# Shaping a nanobody to a helical face of ribosomal protein uL18

How does a protein hold on to a surface that is so comfortable in water? This site on uL18, a protein of the bacterial large ribosomal subunit, consists of helical stretches and an adjoining loop, rich in charged and amide side chains. Burying such groups costs them their water, and a binder has to repay that cost through hydrogen bonds and close fit.

Our target sequence is: MSTRLIKKNRSKKKLDYDQHVVVVYRSNKNIVAQLIEPKTKKTLATANSYQEKGTKIERSTKVGLKMADIIKKKKITKVLFDRNGYLYHGRVKALAESIRENNVNI

Our starting binder is this nanobody: QVQLVESGGGLVRPGGSLRLSCAASGSPVSKLSMGWYRQAPGKQRELVARIYLNGVPLYADSVKGRFTISRDNAKNAVYLQMNSLKPEDTAVYYCNAKELSGGIREYWGQGTQVTVSS

The predicted pose of the binder on its target:
Amino acid sequence: MSTRLIKKNRSKKKLDYDQHVVVVYRSNKNIVAQLIEPKTKKTLATANSYQEKGTKIERSTKVGLKMADIIKKKKITKVLFDRNGYLYHGRVKALAESIRENNVNI
Amino acid sequence: QVQLVESGGGLVRPGGSLRLSCAASGSPVSKLSMGWYRQAPGKQRELVARIYLNGVPLYADSVKGRFTISRDNAKNAVYLQMNSLKPEDTAVYYCNAKELSGGIREYWGQGTQVTVSS
């Protein structure tokens, strides 16, 4: 099992409680955030970078803004952040910080 | 505790320019997510521009291409350069800062009046 997969499994166990979760998926060109309903694990909404312009950091920041807006419109007040085994830096950090900078506490 | 003091508002003719300043104390601006909001009479306060912690700027569609937000760490200030001003830009402009250490703490300045009129 790869180091990232091991870290991913540990992160998932920590977040199996009764809270909404924002989970991150990262590829070389794009980043995606999904809002997951607790217990059912259904995807409630998705925000992605596919049509965003700018550097990878700028695009990740915009994905965070889009996700924060979705969370606020759904009136969800408490959300956990699942870095999905990725290190908390670069694009993943930019996305997460953007959510917090738009008044969603993760 | 963070304190914000705006300056640079005033009366200007359409097509003119103004530069708003927001001086911060109590925290380096490099540790703050800062932005400018405005409120015209009878309207809700709206975001004009924000500069994220990572330096990425965000602009409202109505001001994109005319306004520029910037951060000066040495002077511990954030600026809003407003070019090609229109009567619709008339409002009280407020500086906002968010401090993310621990929870999210939000601070507002007192506001500065911008009036664009013949």

We number residues sequentially along each chain, without an antibody numbering scheme. All structures here are computed, and the effect of each mutation is inferred from how a prediction rates the interface, with nothing measured. Each candidate carries one mutation, made on the running best and compared with it.

## Around the target's Glu101

We begin by changing the binder's Ser33, in CDR1, to Met, and the candidate is predicted to bind far worse. Serine sits against the target's Glu101 and hydrogen-bonds to it. With methionine, the complex cannot be placed reliably. A longer side chain with no hydroxyl probably makes a poor neighbour for that carboxylate.

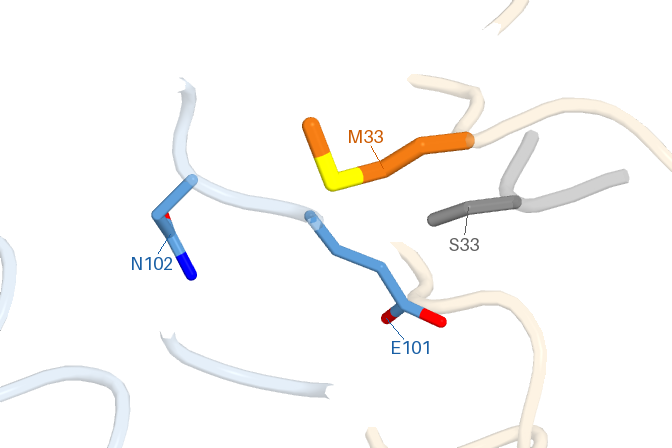
Ser33 to Met near the target's Glu101 and Asn102, with the old side chain in gray, the new one in orange and target residues in blue. Each close-up shows one of several predicted models, with close polar atoms joined by dashes; only those that persist from model to model count as bonds in the text.

In CDR2, the binder's Leu53 goes to Val, and the modelled interaction gets much weaker. Leucine touches the target's Glu101 and hydrogen-bonds to it through the backbone. Valine leaves no trustworthy arrangement to inspect, but its shorter reach and its branch next to the backbone could disturb both contacts.

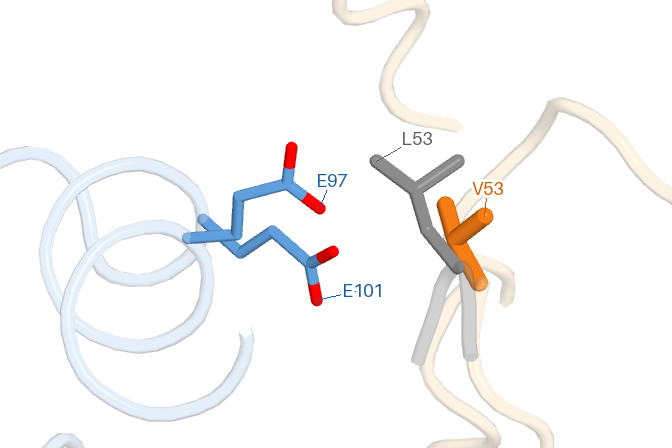
Leu53 to Val, with the target's Glu97 and Glu101.

Next door, the binder's Tyr52 to Ile is predicted to bind worse. Tyrosine lies against the target's Thr61, Ser98 and Glu101 and hydrogen-bonds to Asn102. Isoleucine keeps only Thr61 and Glu101. The binder's Ser33 and Leu53 also lose their snug fit against Glu101, and its Val56 leaves Thr61, suggesting that the tyrosine helps seat its neighbours.

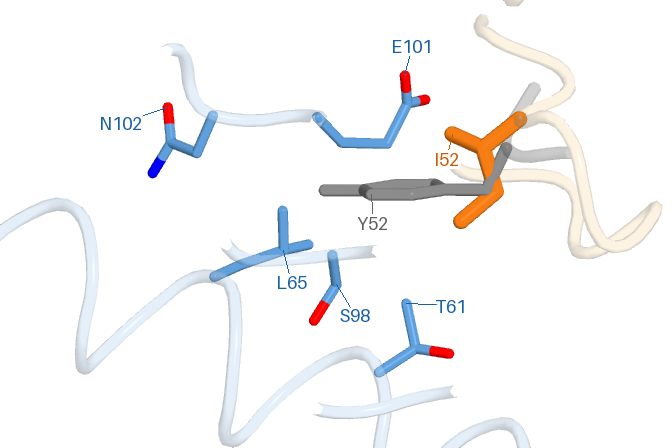
Tyr52 to Ile among the target's Thr61, Leu65, Ser98, Glu101 and Asn102.

With the binder's Ser33 changed to Arg, the modelled interaction weakens sharply. On paper, arginine could replace the serine hydrogen bond with a salt bridge to the target's Glu101, yet no dependable complex emerges. As with methionine, there may be too little room.

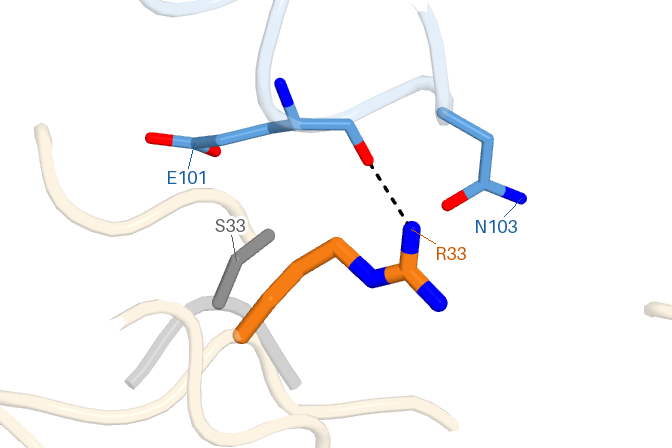
Ser33 to Arg, with the target's Glu101 and Asn103.

What about the binder's Ser33 to Thr? This candidate is predicted to bind worse, though less drastically. Threonine preserves the hydrogen bond and contact with the target's Glu101, and the binder's Arg50 gains a hydrogen bond to Asn102. However, the binder's Tyr52, Lys98 and Ile104 lose close contact with the target's Ser98, Glu101 and Asn105, respectively. Even an extra methyl seems enough to shift the fit.

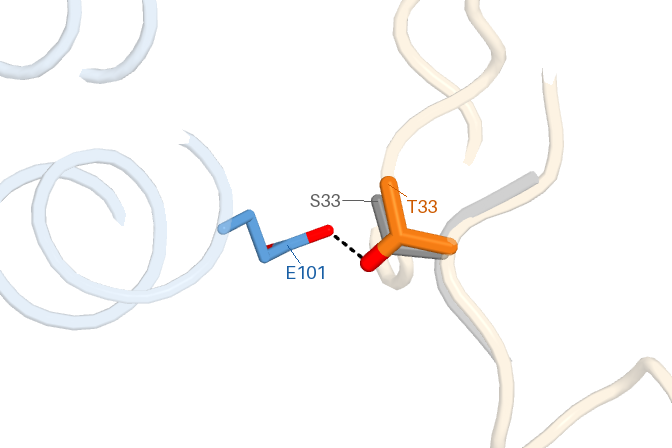
Ser33 to Thr beside the target's Glu101.

Changing the binder's Leu53 to Glu makes the modelled interaction far weaker. The leucine rests on the target's Glu101, with Glu97 nearby, so the replacement would bring negative charge to an acidic patch. Repulsion is plausible, although the complex is too uncertain to show it, and the valine result suggests that shape matters too.

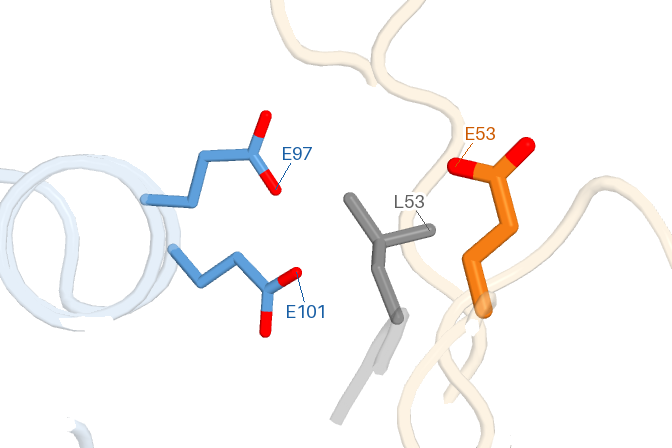
Leu53 to Glu near the target's Glu97 and Glu101.

## CDR3 and the end of the helix

The binder's Leu100 to Arg is predicted to bind much worse. This leucine lies across the target's Arg100 and Glu101, and its backbone hydrogen-bonds to that arginine. The mutant has no reliable placement. We may be trading a useful nonpolar cover for a charge that sits badly beside the target's own.

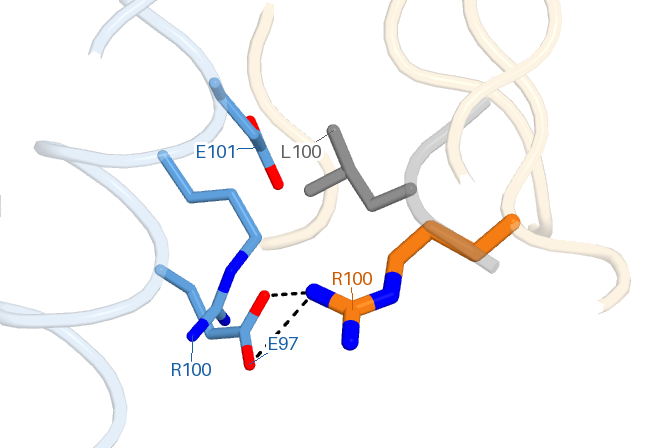
The binder's Leu100 to Arg, with the target's Glu97, Arg100 and Glu101.

When the binder's Ile104 becomes Pro, the modelled interaction again gets far weaker. Isoleucine contacts the target's Arg100, Asn103 and Asn105, where the helix gives way to a loop. Proline yields no credible docking, perhaps because it shortens the reach and constrains the CDR3 backbone. The running best is still our starting design.

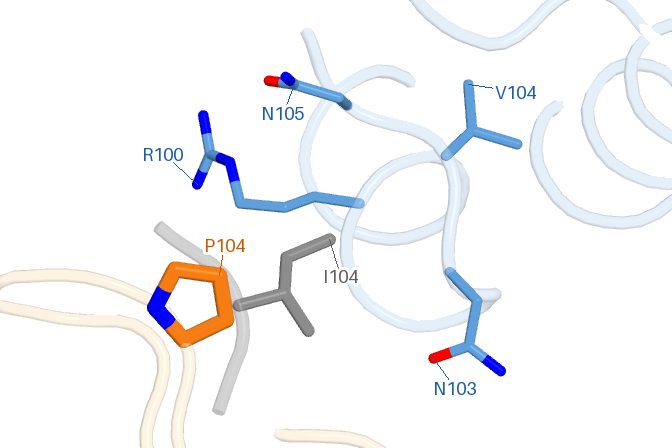
Ile104 to Pro, with the target's Arg100, Asn103, Val104 and Asn105.

## Along the edges of CDR2 and CDR3

Now the binder's Asn54 goes to Ala, and the modelled interaction gets stronger. Asparagine hydrogen-bonds to the target's Thr61, whereas alanine only grazes Ile57, Thr61, Ala94 and Glu97. The binder's Leu100 also loses contact with Glu101. Why would giving up a hydrogen bond help? In this partly nonpolar spot, the amide may cost more to bury than its bond repays. We carry Ala54 forward.

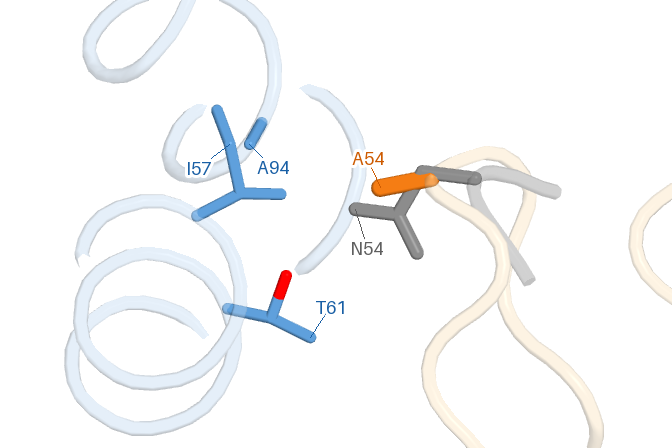
Asn54 to Ala near the target's Ile57, Thr61 and Ala94.

On that background, the binder's Glu99 to Ser, in CDR3, is predicted to bind better. Neither residue makes a lasting contact with the target, so contacts cannot explain the gain. Removing negative charge near an acidic surface might help, as might a change in loop shape. The running best now carries Ala54 and Ser99.

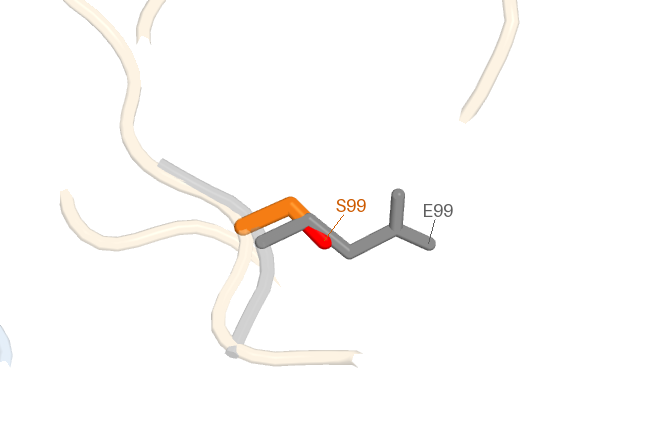
Glu99 to Ser, with no target residue close enough to be drawn.

Enlarging the binder's Val56 to Tyr weakens the modelled interaction. In the running best, valine nestles against the target's Ile57, Glu58 and Thr61. Tyrosine trades Ile57 for Lys62, while the binder's Leu58 loses Lys62 and its Tyr52 gains close contact with Asn102. The ring appears to take over a neighbour's contact while giving up a good nonpolar match.

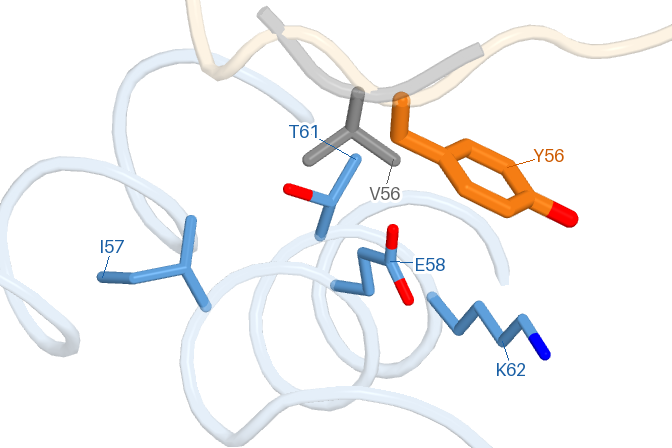
Val56 to Tyr against the target's Ile57, Glu58, Thr61 and Lys62.

## CDR3 against the target's Arg100 and Asn103

Trim the binder's Ile104 to Val, and the candidate is predicted to bind worse. Isoleucine at this stage touches the target's Arg100 and Asn103, but valine reaches only Arg100. Elsewhere, the binder's Tyr52 gains contact with Asn102, while its Val56 loses Ile57 and its Lys98 fits less closely against Glu101. The missing carbon seems to matter for reach.

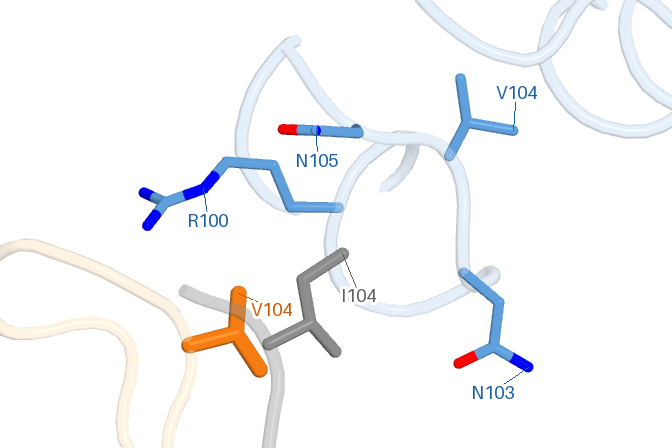
Ile104 to Val beside the target's Arg100, Asn103, Val104 and Asn105.

The binder's Ile104 to Leu leaves the modelled interaction about the same. Leucine keeps the target's Asn103 but lets go of Arg100, and the binder's Gly102 loses its backbone hydrogen bond to that arginine. Taken with valine, this suggests that size and reach toward Asn103 count for more than exact branching. Isoleucine stays in the running best.

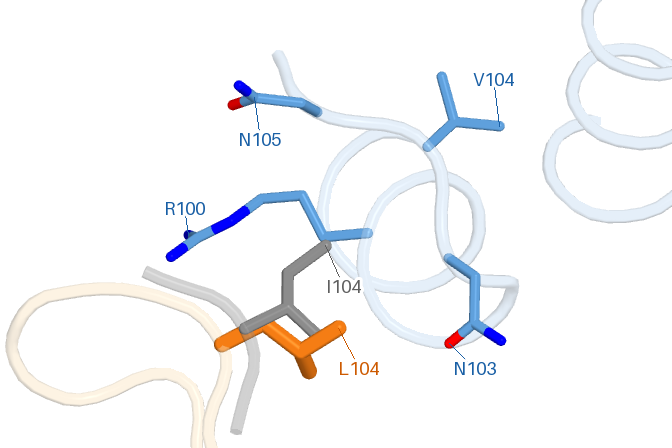
Ile104 to Leu, with the target's Arg100, Asn103, Val104 and Asn105.

A large drop in predicted binding follows the binder's Leu100 to Pro. Leucine now spans the target's Glu97, Arg100 and Glu101, still with its backbone bond to Arg100. The proline complex is too uncertain to read. Proline is nonpolar, but it probably cannot cover the same surface, and it may bend the loop out of register.

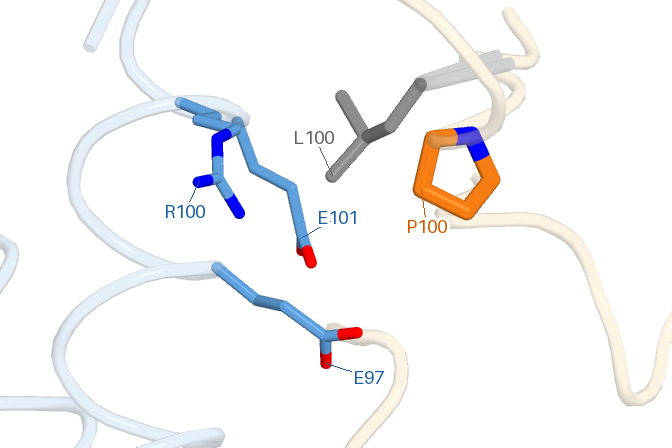
The binder's Leu100 to Pro near the target's Glu97, Arg100 and Glu101.

## Where the loops meet the helices

At the base of CDR2, the binder's Arg50 to Thr is predicted to bind worse. Arginine only brushes the target's Glu101, and threonine makes no persistent contact. The binder's Leu58 also slides from the target's Lys62 to Leu65. A positive charge near Glu101 may be useful even without a firm contact.

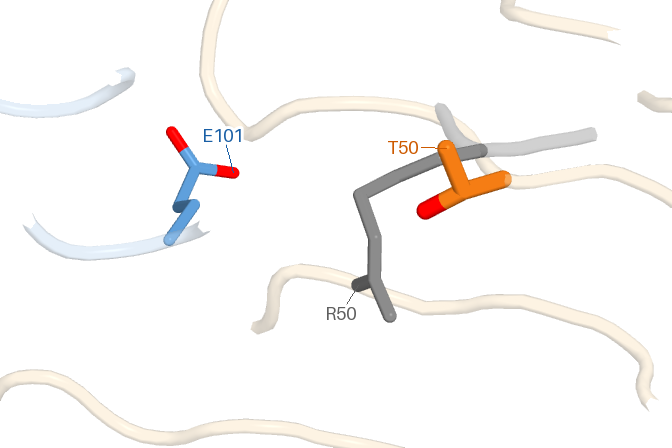
Arg50 to Thr near the target's Glu101.

Changing the binder's Tyr52 to Phe makes the modelled interaction much weaker. The ring still meets the target's Thr61, Ser98 and Glu101, but the hydrogen bond to Asn102 disappears, and the binder's Leu58 again moves from Lys62 to Leu65. Only the hydroxyl has been removed. Since isoleucine also lost that bond, both results point to the hydroxyl as important.

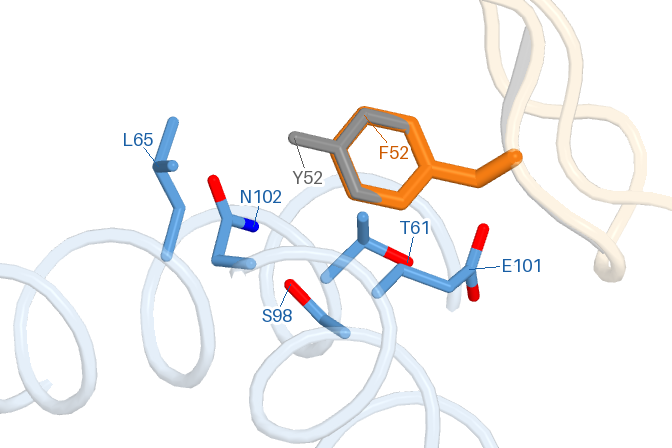
Tyr52 to Phe among the target's Thr61, Leu65, Ser98, Glu101 and Asn102.

The candidate with the binder's Leu100 changed to Asp is predicted to bind far worse. Aspartate might pair with the target's Arg100, but it would also face Glu97 and Glu101, and no convincing complex forms. With arginine and proline faring badly too, the likely requirement is leucine's nonpolar bulk, laid over the carbon stems of these charged residues.

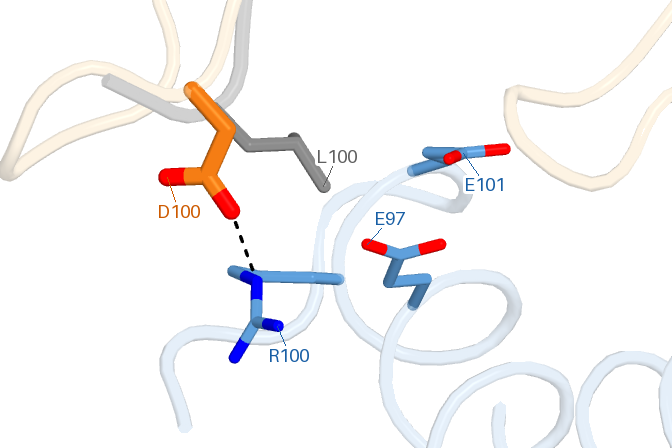
The binder's Leu100 to Asp, with the target's Glu97, Arg100 and Glu101.

In CDR2, the binder's Pro57 goes to Ala, and the modelled interaction grows stronger. Neither side chain steadily touches the target, so the contacts offer no explanation. A freer backbone might let the flanking binder residues, Val56 and Leu58, settle better. Ala57 joins Ala54 and Ser99 in the running best.

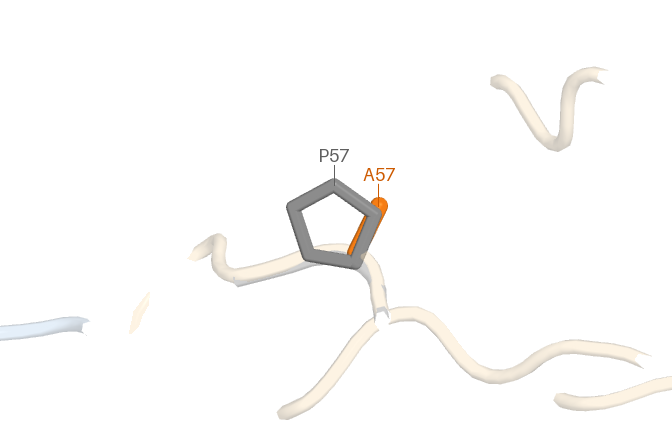
Pro57 to Ala, with no target residue near enough to appear.

Taking the binder's Ala54 to Ile gives a candidate predicted to bind worse. Alanine now rests against the target's Ala94. Isoleucine keeps that contact and adds Ile57, but the binder's Leu100 loses Glu97. Since alanine also outperforms asparagine, this spot seems to favor a small side chain, with extra bulk paid for elsewhere.

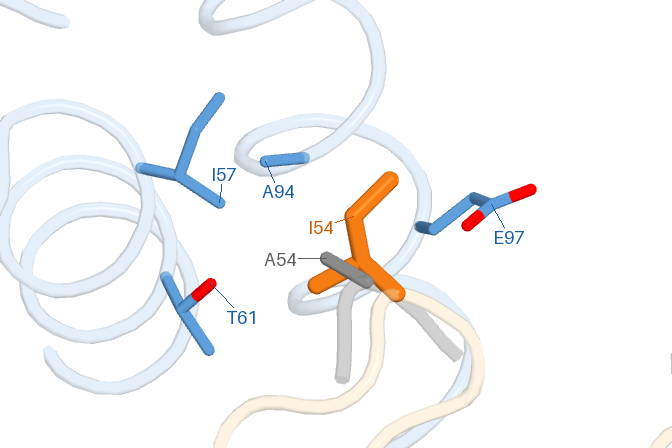
Ala54 to Ile among the target's Ile57, Thr61, Ala94 and Glu97.

## The whole interface

The best design overall combines Asn54 to Ala, Glu99 to Ser and Pro57 to Ala. It is predicted to bind far better than the starting nanobody, and its interface is modelled with confidence.

Its sequence is: QVQLVESGGGLVRPGGSLRLSCAASGSPVSKLSMGWYRQAPGKQRELVARIYLAGVALYADSVKGRFTISRDNAKNAVYLQMNSLKPEDTAVYYCNAKSLSGGIREYWGQGTQVTVSS

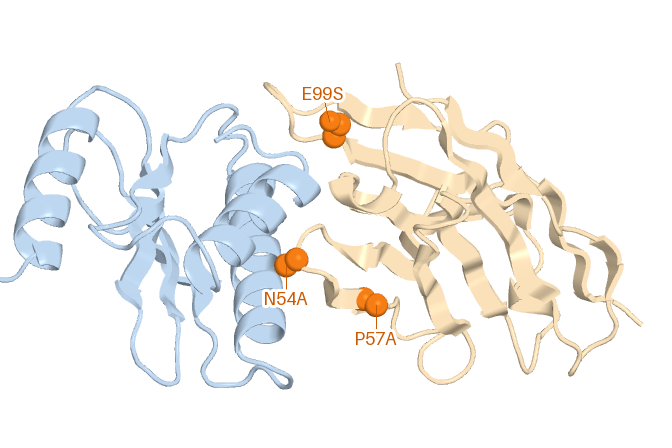
The final complex, with the target in pale blue, the binder in pale orange and the side chains that differ from the start as orange spheres.

So what does this target want? The predictions favor a close fit around its Glu101. On the binder, that means a small hydroxyl at Ser33, leucine's shape at position 53 and a positive Arg50 nearby. The binder's Lys98, never varied, hydrogen-bonds to the target's Glu101 backbone and to Asn103. Binder position 52 favors tyrosine, hydroxyl included, although its bond to the target's Asn102 is not evident in the final model.

Around that centre, the predictions favor nonpolar side chains of the proper size. The binder's Leu100 covers the target's Glu97, Arg100 and Glu101, and isoleucine or leucine at binder position 104 reaches Asn103. Compact Ala54 and Val56 suit the target's Ala94 and Ile57. Away from direct contact, the binder does better with Ala57 and Ser99, for uncertain reasons.

They disfavor added bulk at binder positions 33, 54 and 56, shortening at 53 and 104, acid at 53, either charge at 100, and proline at 100 or 104. On this polar surface, a new contact or an apparent charge match seems worth having only if the neighbouring residues keep their fit.